Biochemist: A phenylalanine on a helix marks this site on the thiol reductase thioredoxin from Arcobacteraceae, beside a strand rich in charged residues.

The target is: MIEINKKEEILEILKTSKAVMLYFGATNCGVCQVLKPKIEDEISKKFSQIKQYYINSNQNLDIASFFNIFSSPTILVFFEGKEFKRYGRNISLDIFNSEIKRLYEMVF

The starting nanobody is: EVQLVESGGGLVQPGGSLRLSCAASGFISGINTYGWFRQAPGQEREFVALIIVYSGDTHYEDSAKGRFTISRDNAKNTVYLQMNSLKPEDTGVYFCAAHIINIEEFESYDYWGQGTQVTVSS

Predicted structure:
């Protein structure tokens, strides 16, 4: 995942990209650290046209507030600039995979 | 401008149910999410649930999961919070909120209702 710390970059990516995943995490979040590589691997292997980005919520409170992020980890998935899915810490990778696959195949 | 009006609060026994309503009016195009928040006396306002307008997807804070359901009637522009298995710790003022994202202006806006009291007591 590419780390982004500027709101303007994220907004431009959402305006110009077909599919984007934003992973909101924190340094002192054990669940975030364990889940991040698993999500990154799923997207890279199965949904490679989804651009994936990491945001540290504690270091980017303005970005977290803009996207209504209340906890870590929170995963947002956008298609054509619209938020379609939001996942929390209790994510099932099987459900994540099946739901993203459905949306991915509609767009690509 | 967005106006939000909550209703459906009241006094209920532990284990009981309530259904909160939030009627939305005004310039409601561009709303990204509707949400429910609550505030107990002496506490900060806390997130309860949200619904994503474009997809209908829902997200809950951990203690609400499995007991509360957020839903939306698109035709009536009304958001609901069905609260089941209520506990004394669910007592508080419940607020409806709308969150608007304006990507072109790099801005977001929050609109809040007046709140409705929920009291869970025997």
């Amino acid at each position: 995942m590419i780390e982004i710390n500027k709101k303007e970059e994220i907004l431009e990516i959402l305006k110009t990209s077909k599919a984007v995943m934003l992973y909101f995490g924190a340094t002192n979040c054990g669940v975030c650290q364990v889940l991040k590589p698993k999500i990154e691997d799923e997207i890279s292997k199965k949904f490679s046209q989804i651009k994936q980005y990491y945001i540290n919520s504690n270091q980017n409170l303005d970005i977290a507030s803009f996207f209504n992020i209340f906890s870590s980890p929170t995963i947002l998935v956008f298609f054509e600039g619209k938020e379609f899915k939001r996942y929390g810490r209790n994510i099932s990778l099987d459900i994540f995979n099946s739901e993203i696959k459905r949306l991915y195949e509609m767009v690509f | 401008e967005v106006q939000l009006v909550e209703s459906g609060g009241g006094l209920v026994q532990p284990g009981g149910s309530l259904r909160l309503s939030c009627a939305a009016s005004g310039f409601i195009s561009g709303i990204n999410t509707y949400g429910w928040f609550r505030q107990a006396p002496g506490q900060e306002r806390e997130f309860v649930a949200l619904i994503i307008v474009y997809s209908g997807d829902t997200h809950y804070e951990d203690s609400a999961k499995g007991r509360f359901t957020i839903s939306r009637d698109n035709a009536k522009n009304t958001v609901y919070l069905q609260m089941n298995s209520l506990k004394p710790e669910d007592t508080g003022v419940y607020f409806c909120a709308a969150h608007i994202i304006n990507i072109e202006e790099f801005e977001s806006y929050d609109y809040w209702g007046q709140g409705t009291q929920v009291t869970v007591s025997s």

Structural biologist: All structures and binding effects here are computed, not measured. Each variant is compared with its parent, the best design so far.

Biochemist: What does H99L in CDR3 do?

Structural biologist: The binder's His99 hydrogen-bonds to the backbone of that phenylalanine, target Phe66, and rests against Asn68. Predicted affinity is far lower with leucine. No reliable binding mode emerges, plausibly because leucine's side chain cannot form that bond.

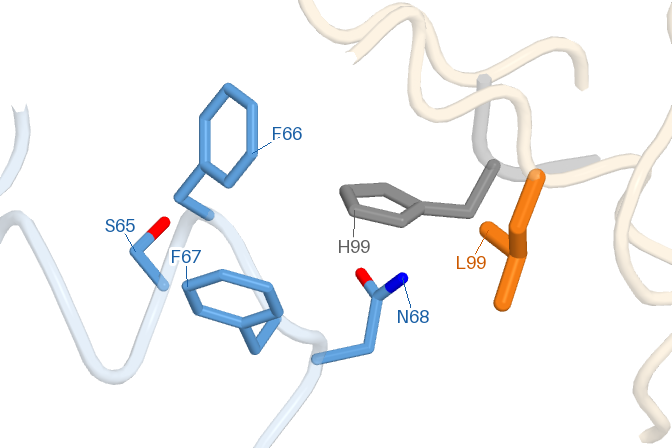
H99L beside target Phe66 and Asn68, with the old side chain gray, the new orange and the target's residues blue. The close-ups each come from a single predicted structure, whose polar contacts are dashed; some don't hold up in repeat predictions, and the text doesn't count them.

Biochemist: And S55A with D57Y, in CDR2?

Structural biologist: Ser55 touches target Phe84 and hydrogen-bonds to its backbone, while Asp57 forms a salt bridge with target Lys85. The pair is predicted to be harmful. Alanine and tyrosine keep those neighbours but lose the polar bonds, which probably matter along this strand.

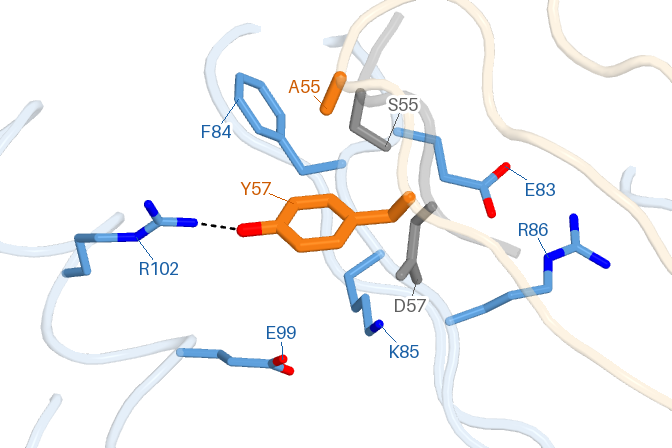
S55A and D57Y near target Phe84 and Lys85.

Biochemist: What about Y54I with E104R?

Structural biologist: Tyr54 in CDR2 leans on target Lys82, and Glu104 in CDR3 grazes target Lys15. Predicted affinity is essentially unchanged, so the parent stays. Ile54 reaches target Lys82 and Phe84, Arg104 finds no lasting partner, and the binder's Phe106 loses its contacts with target Lys7 and Glu8. Gains and losses may cancel.

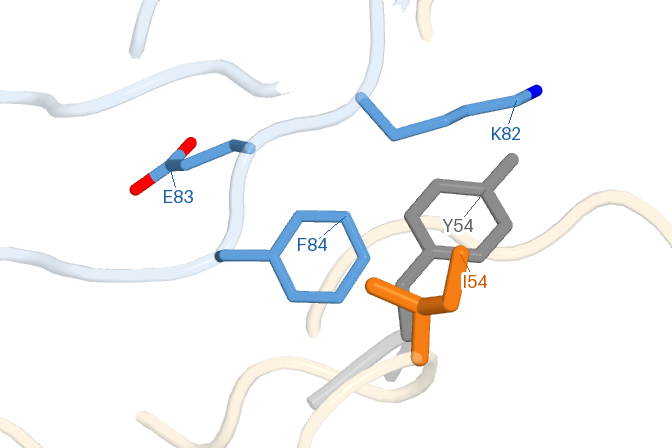
Y54I near target Lys82, Glu83 and Phe84.

Biochemist: How does D57S with I103L fare?

Structural biologist: Asp57 pairs with target Lys85, and Ile103 in CDR3 lies against target Leu11 and Lys15. This is a predicted gain, and the variant becomes the parent. Ser57 hydrogen-bonds to target Lys85 and the Phe84 backbone, while Leu103 meets target Leu11 and Phe66. Either the new bonds or a better hydrophobic fit could be responsible.

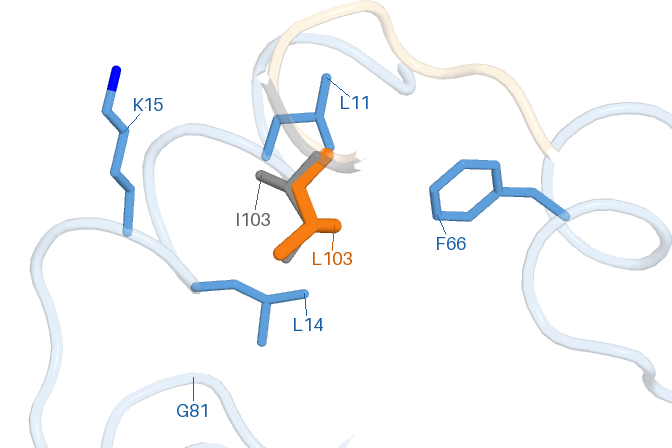
I103L among target Leu11, Lys15 and Phe66.

Biochemist: What happens with S55F and S57I?

Structural biologist: Both serines bond to the target's Phe84 backbone, and Ser57 also to its Lys85. By the model, this variant is much less likely to bind. Phe55 spreads over target Lys82 through Phe84 and the target's own Leu103, and Ile57 touches Lys85. Extra nonpolar contact apparently cannot replace hydrogen bonds to the strand.

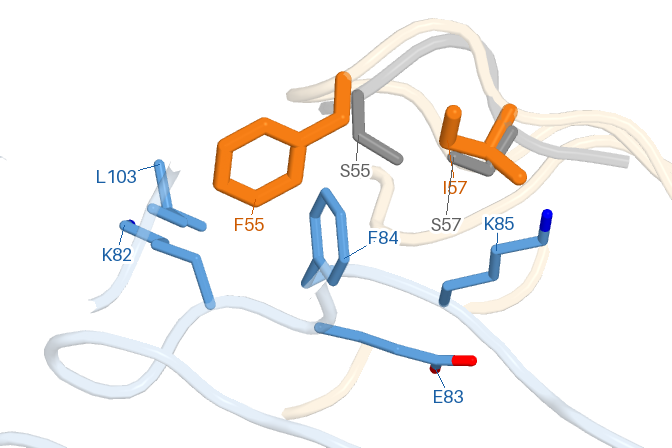
S55F and S57I along target Lys82 through Lys85.

Biochemist: And Y54A, S55T and E107K together?

Structural biologist: Tyr54 now contacts target Lys82 and Phe84, Ser55 bonds to the Phe84 backbone, and Glu107 in CDR3 brushes target Phe66. Predicted affinity is higher, and all three carry forward. Thr55 keeps the bond, as its hydroxyl allows, while Ala54 and Lys107 only skim the target. The binder's Ile101 gains target Phe67, and its Leu103 trades Phe66 for Leu14 and Gly81, although its Ser57 and Asp62 lose hydrogen bonds to target Phe84 and Asn90. Better CDR3 packing may explain the result, but no single replacement can be credited.

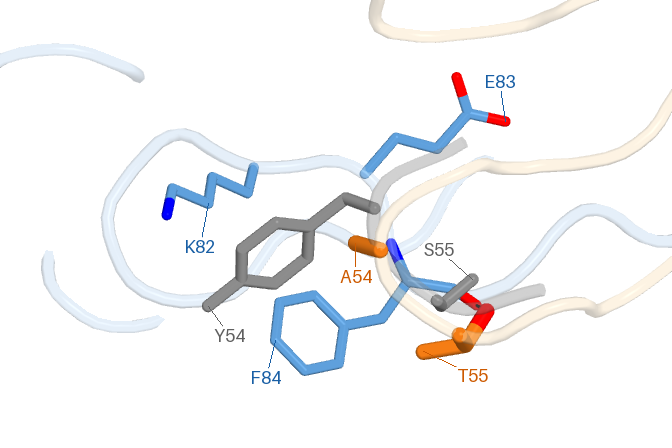
Y54A and S55T beside target Lys82, Glu83 and Phe84.

Biochemist: What about L50V, L103Q and F106Y?

Structural biologist: Leu50 in CDR2 rests on target Arg86. In CDR3, Leu103 contacts target Leu11, Leu14 and Gly81, and Phe106 covers target Glu8, Leu11 and Glu12. The predicted loss is large. No dependable complex forms, perhaps because more polar side chains suit the surface around Leu11 poorly, though the shorter valine may contribute.

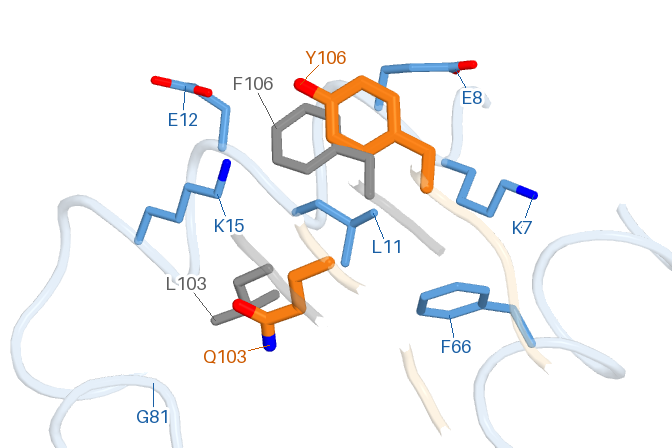
L103Q and F106Y near target Glu8, Leu11 and Glu12.

Biochemist: And T55A with H99I?

Structural biologist: Thr55 and His99 bond to the target backbone at Phe84 and Phe66, respectively. Replacing them is predicted to be very harmful. The nanobody's placement becomes uncertain, probably because neither new side chain can hydrogen-bond.

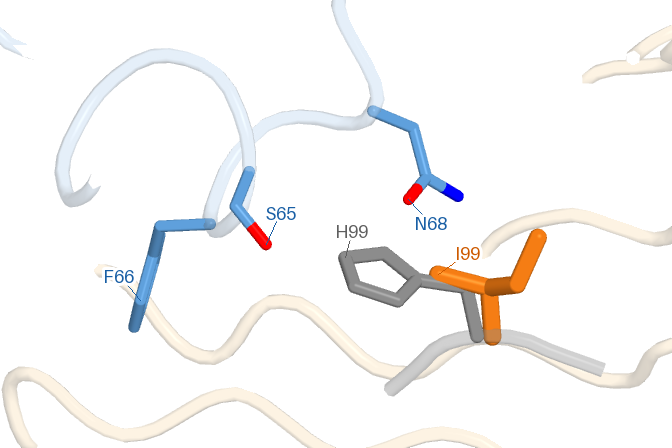
H99I laid onto the parent's pose, near target Phe66 and Asn68.

Biochemist: How about I52E with E104G?

Structural biologist: Ile52 in CDR2 lies along target Glu83, Phe84 and Lys85, and Glu104 now forms a salt bridge with target Lys15. Predicted affinity falls sharply, with no trustworthy structure to inspect. A negative charge beside Glu83 may be repelled, and glycine cannot keep the salt bridge.

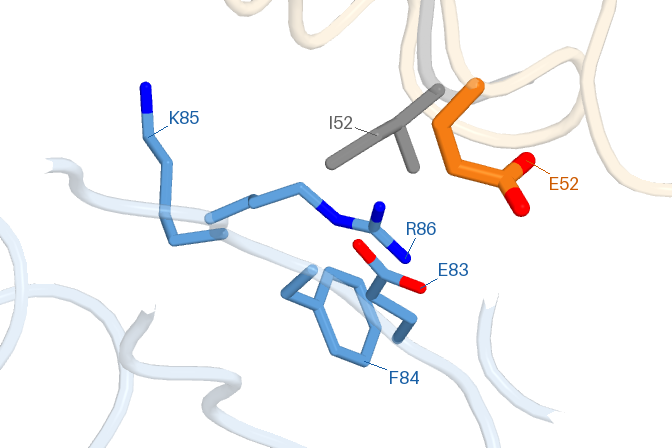
I52E beside target Glu83 through Arg86.

Biochemist: What do H99I, E104W and K107L do?

Structural biologist: His99 bonds to target Phe66, which Lys107 only grazes, and Glu104 pairs with target Lys15. Binding is far less likely, by the model, which settles on no clear arrangement. Removing both the backbone bond and the charge pair is a likely cause.

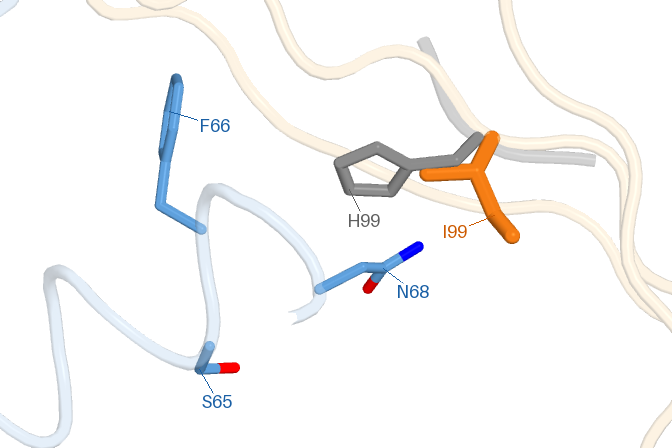
H99I overlaid on the parent's pose, with target Ser65, Phe66 and Asn68.

Biochemist: And K107E with S108A?

Structural biologist: In CDR3, Ser108 sits against target Phe66, with Lys107 at its fringe. The result is a large predicted loss. Yet both new residues keep similar contacts, and the binder's Phe106 merely loses target Glu12. The contacts do not explain so large an effect.

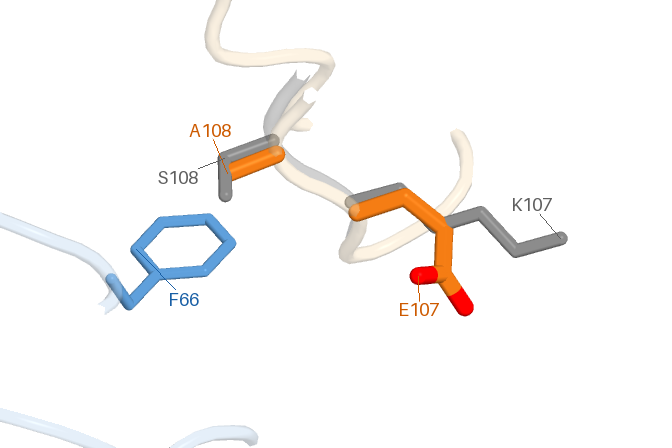
K107E and S108A beside target Phe66.

Biochemist: What about H99M with F106N?

Structural biologist: His99 engages target Phe66 and Asn68, while Phe106 lies on the target helix around Leu11. Predicted affinity is much lower, and no convincing complex remains. Methionine presumably cannot reproduce histidine's hydrogen bond, nor asparagine the broad aromatic surface.

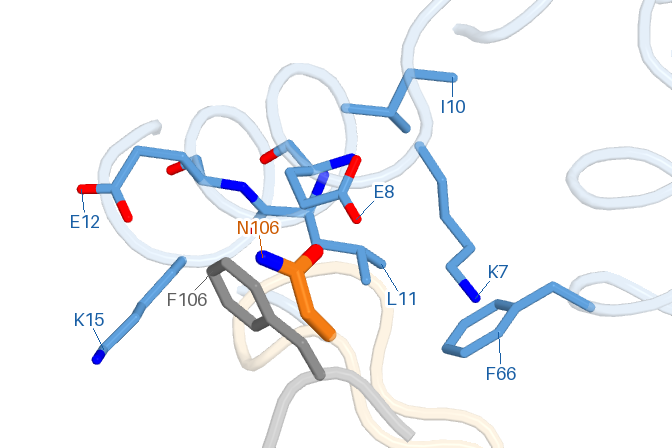
F106N laid onto the parent's pose, near target Glu8, Leu11 and Glu12.

Biochemist: And T33K with L103W?

Structural biologist: Thr33 in CDR1 lightly contacts target Asn68 and Glu83, and Leu103 fits among target Leu11, Leu14 and Gly81. This pair is predicted to be strongly harmful, leaving the binding mode unresolved. Tryptophan may be too bulky there, although the long, charged lysine could also interfere.

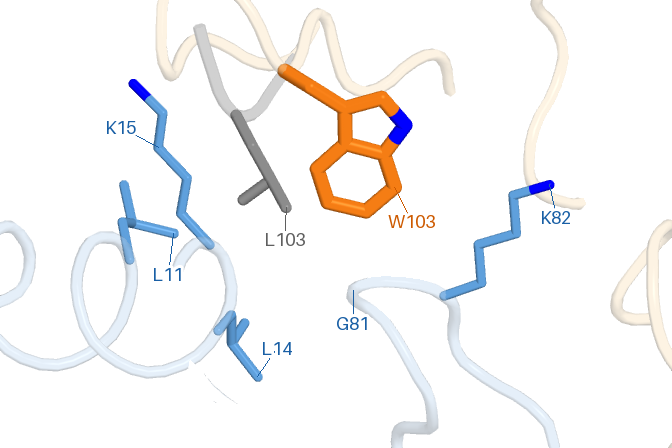
L103W overlaid on the parent's pose, among target Leu11, Leu14 and Gly81.

Biochemist: How do I52L, F106T and K107E fare?

Structural biologist: Ile52 lines the target strand around Phe84, Phe106 covers target Leu11 and nearby glutamates, and Lys107 skims target Phe66. The model makes binding much less likely and cannot place the nanobody reliably. Losing the ring may matter, but so may the altered branching or reversed charge.

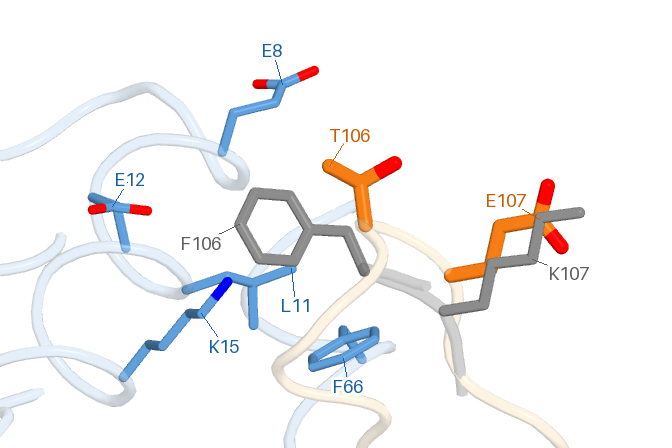
F106T and K107E with target Glu8, Leu11 and Phe66.

Biochemist: What does I28T do?

Structural biologist: Ile28 in CDR1 has no persistent contact with the target. The replacement is predicted to be helpful and joins the parent. Thr28 has no stable partner either, so the contacts offer no explanation.

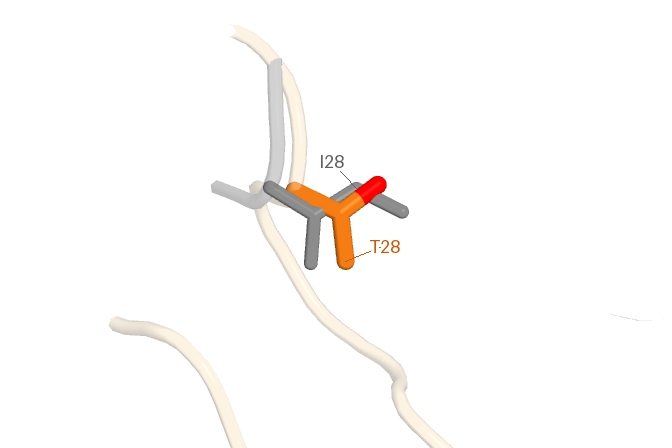
I28T, with no target residue close enough to be drawn.

Biochemist: And H59D, H99L and S108Y?

Structural biologist: His59 in CDR2 rests on target Arg86, while His99 and Ser108 both meet target Phe66. Predicted affinity drops steeply, and no credible complex emerges. H99L alone gives a large predicted loss in the starting design, so it may suffice here; the other replacements cannot be judged separately.

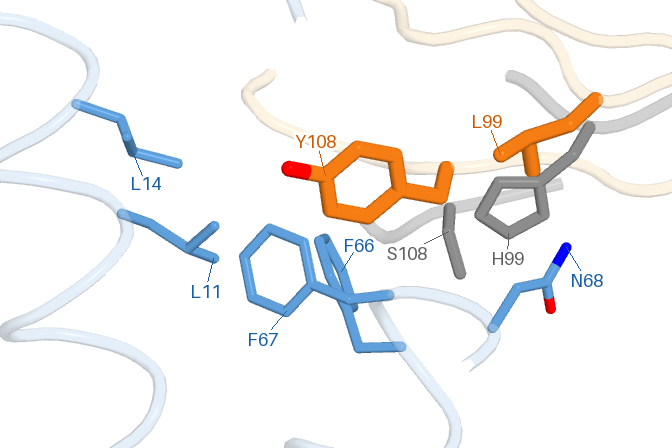
H99L and S108Y laid onto the parent's pose, near target Phe66, Phe67 and Asn68.

Biochemist: Which design ranks highest overall?

Structural biologist: The one carrying I28T, Y54A, S55T, D57S, I103L and E107K. Its predicted affinity is far higher than the starting design's, and its interface is modelled with confidence.

Its sequence is: EVQLVESGGGLVQPGGSLRLSCAASGFTSGINTYGWFRQAPGQEREFVALIIVATGSTHYEDSAKGRFTISRDNAKNTVYLQMNSLKPEDTGVYFCAAHIINLEEFKSYDYWGQGTQVTVSS

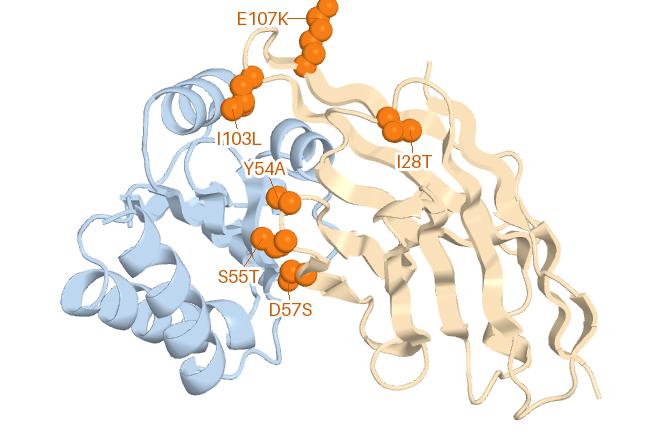
The final complex, with the target pale blue, the binder pale orange and side chains that differ from the start as orange spheres.

Biochemist: So what does this target want from a binder?

Structural biologist: The predictions favor hydrogen bonds to its backbone: histidine at binder position 99 for target Phe66, and a small hydroxyl side chain at 55 for target Phe84. They also favor hydrophobic cover, with binder Leu103 and Phe106 around target Leu11, and binder Ile52 along the strand.

The modelled interface also sets binder Ile101 and Ser108 against target Phe66, Leu50 and His59 against target Arg86, and Glu104 opposite target Lys15. Framework Phe37 and Phe47 cover target Phe70, though neither they nor Ile101 are varied.

The predictions disfavor replacing His99, removing the hydroxyl at 55, putting a negative charge at 52, making 103 polar or very bulky, replacing Phe106, and combining K107E with S108A. Only His99 is isolated by a single replacement, so the other cautions rest on combined changes and are less certain.